# Reading a minibinder interface on a bacterial DUF1203 protein

The target is a bacterial DUF1203 domain-containing protein, or possibly one domain of it: MSYKVVPIPSEIARGVRETMRAPQYQHPAFADVAKGYGPCRQCLKTFVRDADERILFTYNSFENLSPLPLPGPVFIHKNECRAYDGDGFPPDLVALPLLFEGFGRDSELLIREPVEKDAIDAQLARIFASAGVRYVNIRNAEAGCFVARVDRA

The starting design is a 68-residue minibinder: GSLIERLARRIARELKKADLKPAPAIERMHAQVRREREEHGLSPGEAAHLLAVTAYLLRKLDSKFDNW

Co-folded model of the target and the binder:
Amino acid sequence: MSYKVVPIPSEIARGVRETMRAPQYQHPAFADVAKGYGPCRQCLKTFVRDADERILFTYNSFENLSPLPLPGPVFIHKNECRAYDGDGFPPDLVALPLLFEGFGRDSELLIREPVEKDAIDAQLARIFASAGVRYVNIRNAEAGCFVARVDRA
Amino acid sequence: GSLIERLARRIARELKKADLKPAPAIERMHAQVRREREEHGLSPGEAAHLLAVTAYLLRKLDSKFDNW
Repeated sequence: MSYKVVPIPSEIARGVRETMRAPQYQHPAFADVAKGYGPCRQCLKTFVRDADERILFTYNSFENLSPLPLPGPVFIHKNECRAYDGDGFPPDLVALPLLFEGFGRDSELLIREPVEKDAIDAQLARIFASAGVRYVNIRNAEAGCFVARVDRA
Repeated sequence: GSLIERLARRIARELKKADLKPAPAIERMHAQVRREREEHGLSPGEAAHLLAVTAYLLRKLDSKFDNW
């Protein structure tokens, strides 16, 4: 079984950088120098602390859900970066404290478990084999915020 | 300032005083934003704005939220 880790769409990230407004509700976004590891939700790399600039905004990863829940906070690099497009799990995420959340057709939460850094591929294969799971969200286990989506490839 | 800014400052201070770990704090922040939405008749955009300002302010108040 293969999977694809999917960052925030590049058009959304570009729009936020150009306008400094969130994509869905057009509220102001905020920029600062990174004091934590992030990661950036476009390139899925960690920030260089005290050097990288980041933009905070809200993003709803359930764009097709109606009614939409309240969006959560996310970061991207302020400077343009390249969207993650690798075939495996992003290398910078492996050491981070993460959760996998498996969702069904109606975005109901079916499974939630800590990421097993030494067995990520096998873990994702098992989660996707679970009855009803349609997609997975990666969430930061310590900060509680959305990181990226995982789809079957 | 604005209503959103005043509500955000109150919520951020309350979250800092609660001394929660980041994940439970996000859940509480969402619950408080939902309550303010009901009490003040906030639009979905105003609620998202409130959430964004609250998160921004809390990060500045407490390094525990540096990765928020």

The site combines target strand residues, including F30, D32, R54 and F75, with loops bearing Y25, Y37, L70 and A143. The binder meets it with its second helix, third helix and C-terminal tail. Every structure and binding outcome here is predicted rather than measured. Each step edits the best design so far, the incumbent, and is judged against it.

## Step 1

Problem: Binder A31, in helix 2, makes no steady target contact. If only improvements are worth keeping, does A to R at position 31 qualify?

Solution: It doesn't; predicted binding is flat. Arginine finds no steady partner either, so alanine stays.

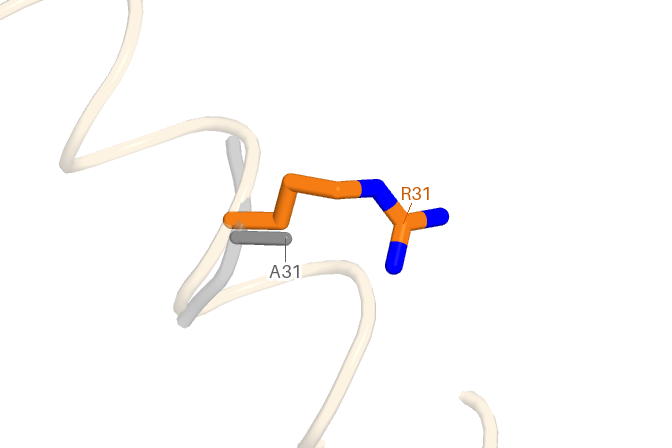
A to R at position 31, with the old side chain gray, the new orange, and no target residue (blue in these close-ups) near enough to draw. Dashes in these pictures mark polar contacts in a single prediction; some don't hold up in repeat predictions, and the text doesn't count them.

## Step 2

Problem: Binder A52, in helix 3, grazes target H27, F30, L56 and T58, while the tail's W68 touches A143 and hydrogen-bonds to its backbone. Any benefit from A to D at position 52 with W to I at position 68?

Solution: None; the pair is a predicted liability and is dropped. Aspartate presses against target H27, F30 and T58, while isoleucine touches A143 and C145 without the hydrogen bond. Either burying a charge or losing that bond could be responsible.

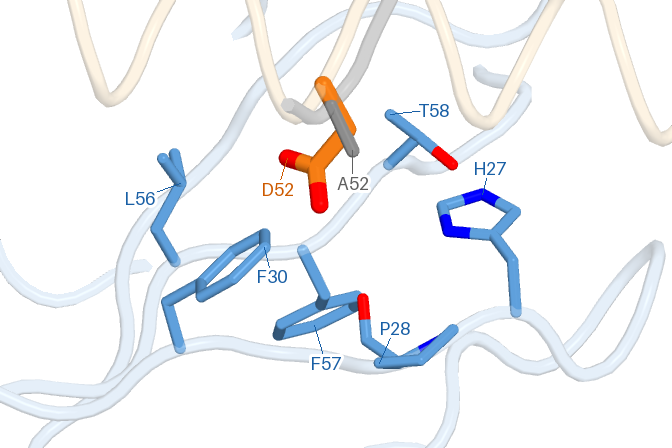
A to D at position 52, near target H27, F30, L56 and T58.

## Step 3

Problem: Binder N67, in the tail, touches target G36 and Y37 and hydrogen-bonds to the backbone of Y37 and G38. What happens with N to Y at position 67?

Solution: Predicted binding decreases, so asparagine stays. Tyrosine rests against target Y37 and E142, but those hydrogen bonds vanish, as does binder D66's bond to target R54. A small amide probably fits this loop's backbone better.

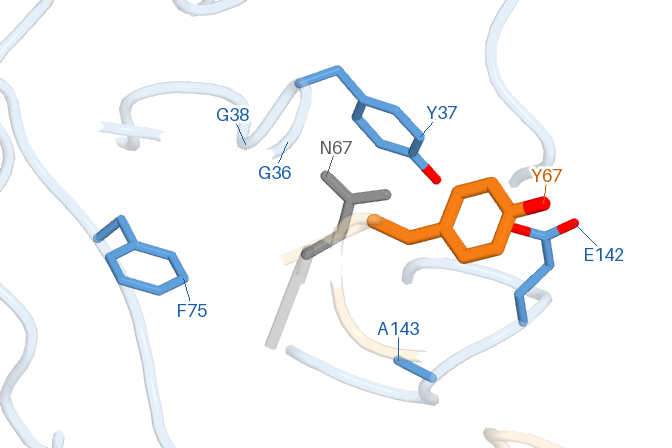
N to Y at position 67, near target G36, Y37, G38 and E142.

## Step 4

Problem: Binder R59, in helix 3, forms a salt bridge with target D32 and touches F75, but sits near the like-charged R54. Is R to K at position 59 bad news?

Solution: The prediction is neither good nor bad. Lysine reproduces all three interactions, and the incumbent stands.

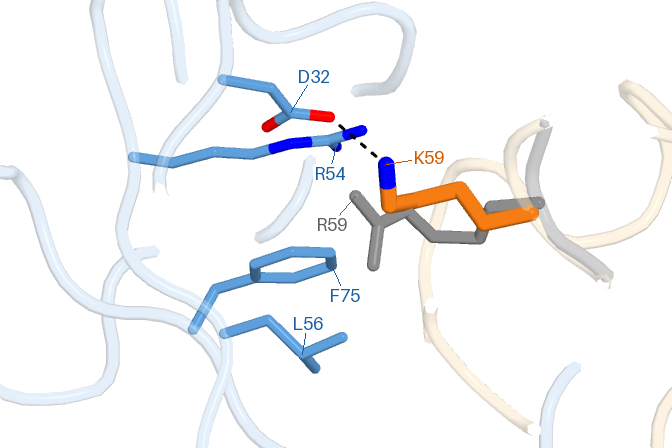
R to K at position 59, near target D32, R54 and F75.

## Step 5

Problem: Binder R34, in helix 2, just brushes target L70. Does R to Y at position 34 make a better binder?

Solution: No, the two are predicted to be on par, and arginine stays. Tyrosine leans on target L70 and hydrogen-bonds to its backbone, so added contacts do not guarantee a gain.

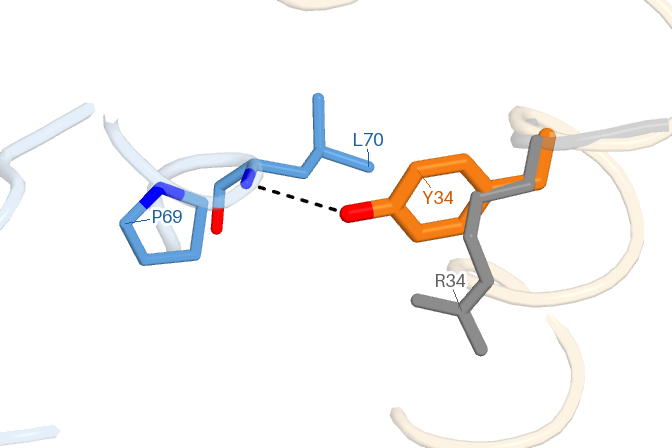
R to Y at position 34, beside target P69 and L70.

## Step 6

Problem: Binder D66, in the tail, touches target K35 and hydrogen-bonds through its backbone to R54. Does D to Q at position 66 raise binding?

Solution: It does in the prediction, giving a new incumbent. Glutamine keeps target K35 and makes a backbone-to-backbone bond with G36. Binder N67 trades some contacts for bonds to target E142 and, backbone to backbone, Y37, which binder W68 now touches. The gain may come from the whole tail resettling.

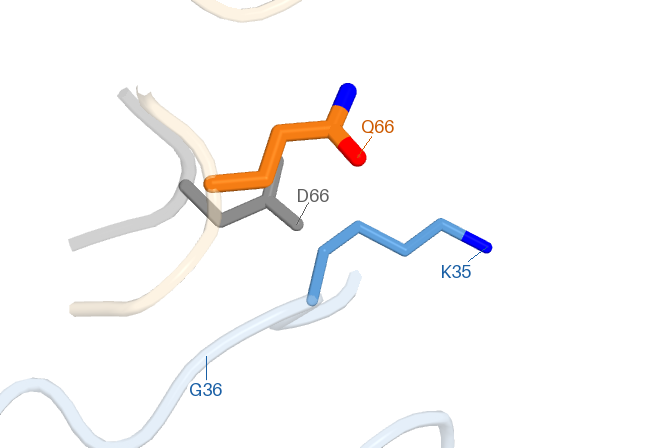
D to Q at position 66, beside target K35 and G36.

## Step 7

Problem: Binder A23, in helix 2, shares a backbone hydrogen bond with target E142; binder H49, in helix 3, touches target H27 and P28. Does A to S at position 23 with H to F at position 49 earn a place?

Solution: It doesn't; predicted binding falls sharply. Serine keeps the bond and phenylalanine adds target F30, while binder N67 loses its bond to E142. These contacts hardly explain so large a drop, and neither replacement can be blamed alone.

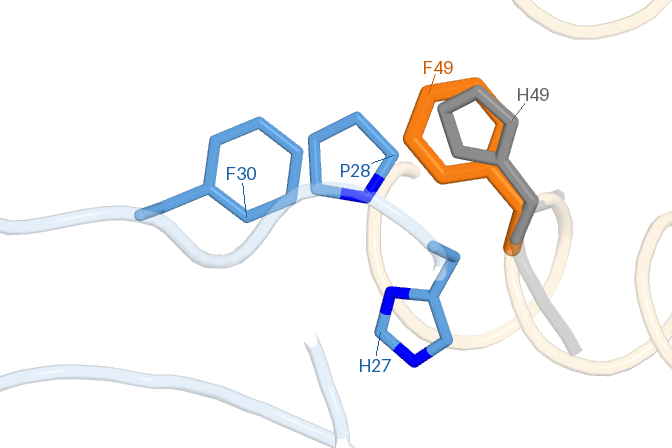
H to F at position 49, near target H27, P28 and F30.

## Step 8

Problem: Binder R37 (helix 2) and A47 (helix 3) graze target L70; in helix 3, P44 touches target Y25 and V53 touches F30. Any benefit from combining R to Y at position 37, P to Y at position 44, A to G at position 47 and V to I at position 53?

Solution: None; the set is a severe predicted liability and is discarded. The binder cannot be placed reliably, leaving no contacts to read. Glycine might loosen the helix, or larger residues crowd the interface.

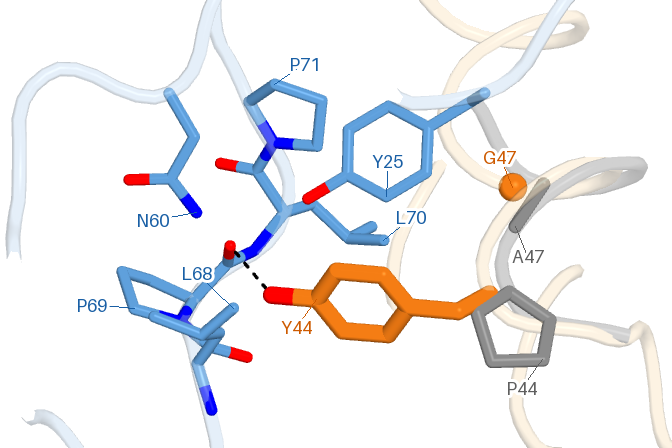
P to Y at position 44 and A to G at position 47, near target Y25, L70 and P71.

## Step 9

Problem: Binder L51, in helix 3, lightly touches target P71 and G72. What follows from L to R at position 51?

Solution: Predicted binding decreases steeply, with no trustworthy placement of the binder. A long, charged side chain probably suits this nonpolar patch poorly. Leucine stays.

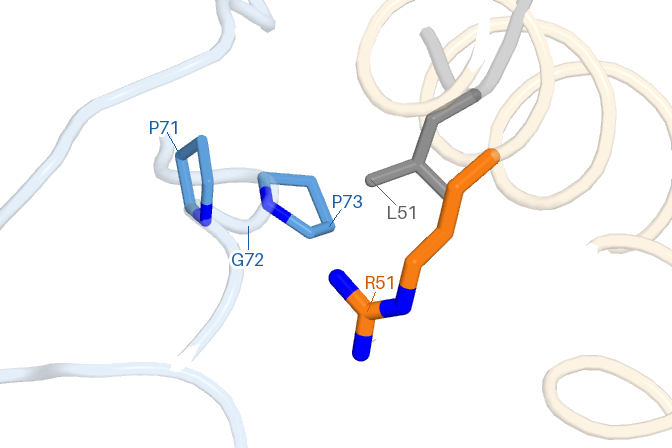
L to R at position 51, near target P71, G72 and P73.

## Step 10

Problem: Binder Y56, in helix 3, lies against target F30 and L56. Is Y to L at position 56 bad news?

Solution: Yes, predicted binding is weaker, so tyrosine stays. Leucine touches the same two residues, leaving the loss unexplained by contacts, though its shorter reach may matter.

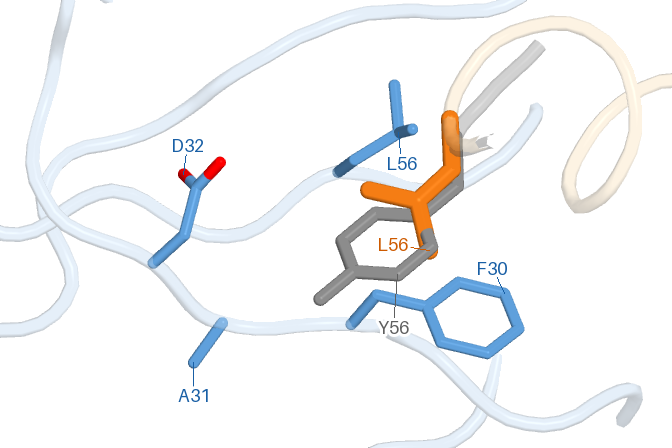
Y to L at position 56, near target F30, D32 and L56.

## Step 11

Problem: In helix 2, binder A23 bonds to target E142's backbone, and I26 now just skims A143. Does A to R at position 23 with I to M at position 26 beat the incumbent?

Solution: Yes, this is the better predicted binder and takes over. Arginine keeps the bond, adds one to target A141's backbone and lies along A143 and G144, despite the like-charged R112 nearby. Methionine reaches target P73. Longer side chains plausibly fill this region better, but the credit cannot be divided.

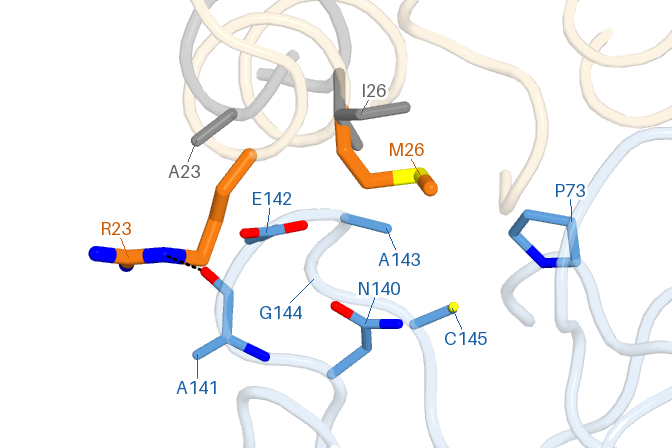
A to R at position 23 and I to M at position 26, near target P73 and A141 through G144.

## Step 12

Problem: Binder D19, in a loop, has no steady partner. In helix 3, H49 touches target H27 and P28, L51 now touches L70, G72 and P73, and Y56 touches F30. Does binding rise with D to N at position 19, H to F at position 49, L to V at position 51 and Y to K at position 56?

Solution: It is predicted to, and all four carry forward. Asparagine stays unengaged, phenylalanine adds target F30, valine shifts to T58, and lysine keeps F30. Binder K60 loses a salt bridge to target D32. Better nonpolar fit may help, but no replacement is isolated. The same phenylalanine appeared in step 7's loss, so context matters.

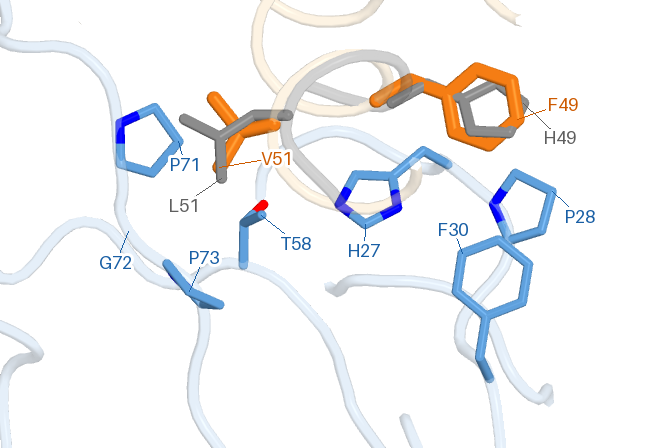
L to V at position 51 and H to F at position 49, near target H27, P28, F30, T58 and P73.

## Step 13

Problem: Binder F49 spans target H27, P28 and F30. Is F to I at position 49 worth keeping?

Solution: It isn't; predicted binding goes down. Isoleucine retains target H27 and P28 but misses F30, suggesting that the ring's reach is useful here.

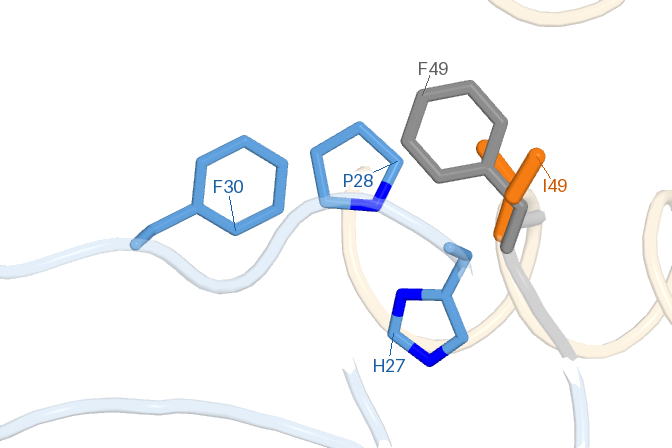
F to I at position 49, near target H27, P28 and F30.

## Step 14

Problem: Binder G45, in helix 3, scarcely meets target Y25. Any benefit from G to M at position 45?

Solution: No predicted benefit, no harm. Methionine settles against target Y25 and H27, perhaps too peripherally to matter. Glycine stays.

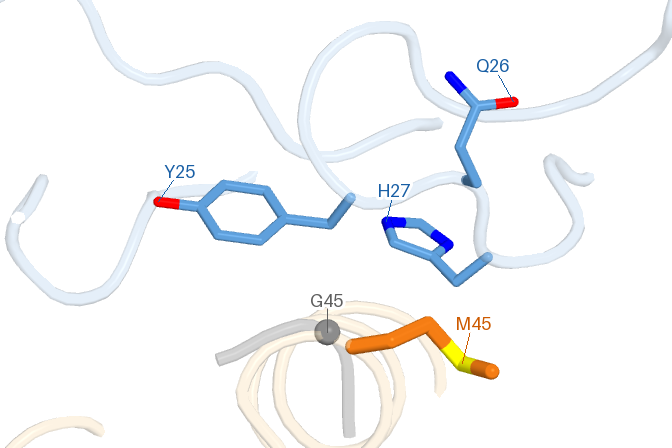
G to M at position 45, beside target Y25, Q26 and H27.

## Step 15

Problem: Binder K56 rests on target F30. What happens with K to P at position 56?

Solution: Predicted binding decreases, so lysine stays. Proline touches target L56 instead of F30, and binder A55 loses target P73. Lacking a backbone NH, proline probably distorts helix 3.

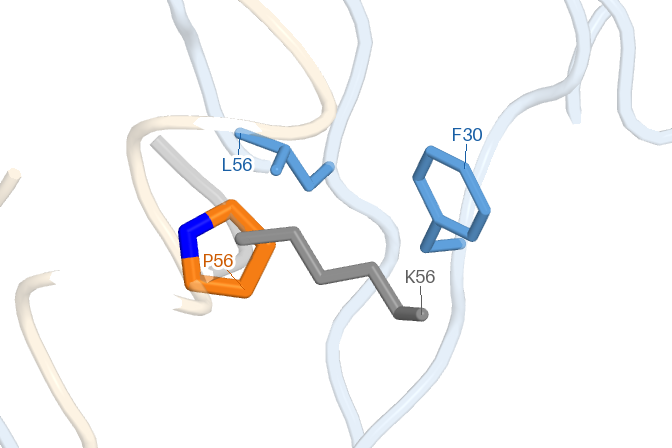
K to P at position 56, near target F30 and L56.

## Step 16

Problem: Binder R59 still pairs with target D32, touches F75 and sits near R54. Is R to M at position 59 bad news?

Solution: No, the prediction is good news, and this becomes the incumbent. Methionine keeps target F75, shedding both the salt bridge and the like-charge encounter, while binder M26 gains target G144 and C145. Since lysine changed little, a positive charge here may cost more than it earns.

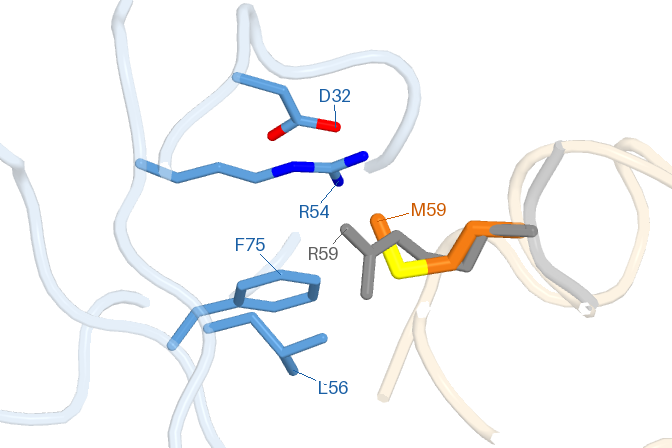
R to M at position 59, near target D32, R54 and F75.

## Step 17

Problem: Binder M26 touches target P73, G144 and C145. Does M to L at position 26 make a better binder?

Solution: No, they are predicted to be on par, and methionine stays. Leucine keeps target P73 and G144; losing C145 appears to cost little.

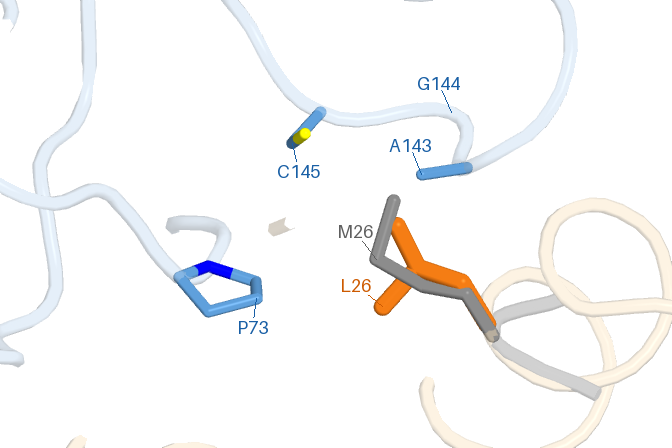
M to L at position 26, near target P73, G144 and C145.

## What this target wants

The best design, from step 16, is predicted to bind far better than the start, with a confidently modelled interface: GSLIERLARRIARELKKANLKPRPAMERMHAQVRREREEHGLSPGEAAFLVAVTAKLLMKLDSKFQNW

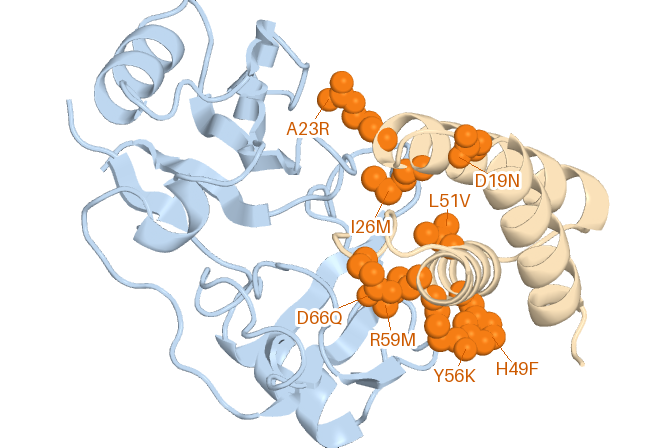
The final complex, with the target pale blue, the binder pale orange and side chains that differ from the start as orange spheres.

On binder helix 3, the predictions favor an aromatic ring at 49 reaching target F30, and uncharged methionine at 59 against F75. Valine at 51 and long-chained lysine at 56 fit too, though they arrive only within a group.

On helix 2, they favor arginine at 23 along target A141 to G144, together with methionine or leucine at 26 against P73. In the tail, they favor the amides Q66 and N67 for hydrogen bonding, with W68 retained against target P73, F75, A143 and C145.

They disfavor arginine at binder position 51, leucine or proline at 56, isoleucine at 49 and tyrosine at 67. The replacements tried at 31, 34 and 45 bring no predicted gain.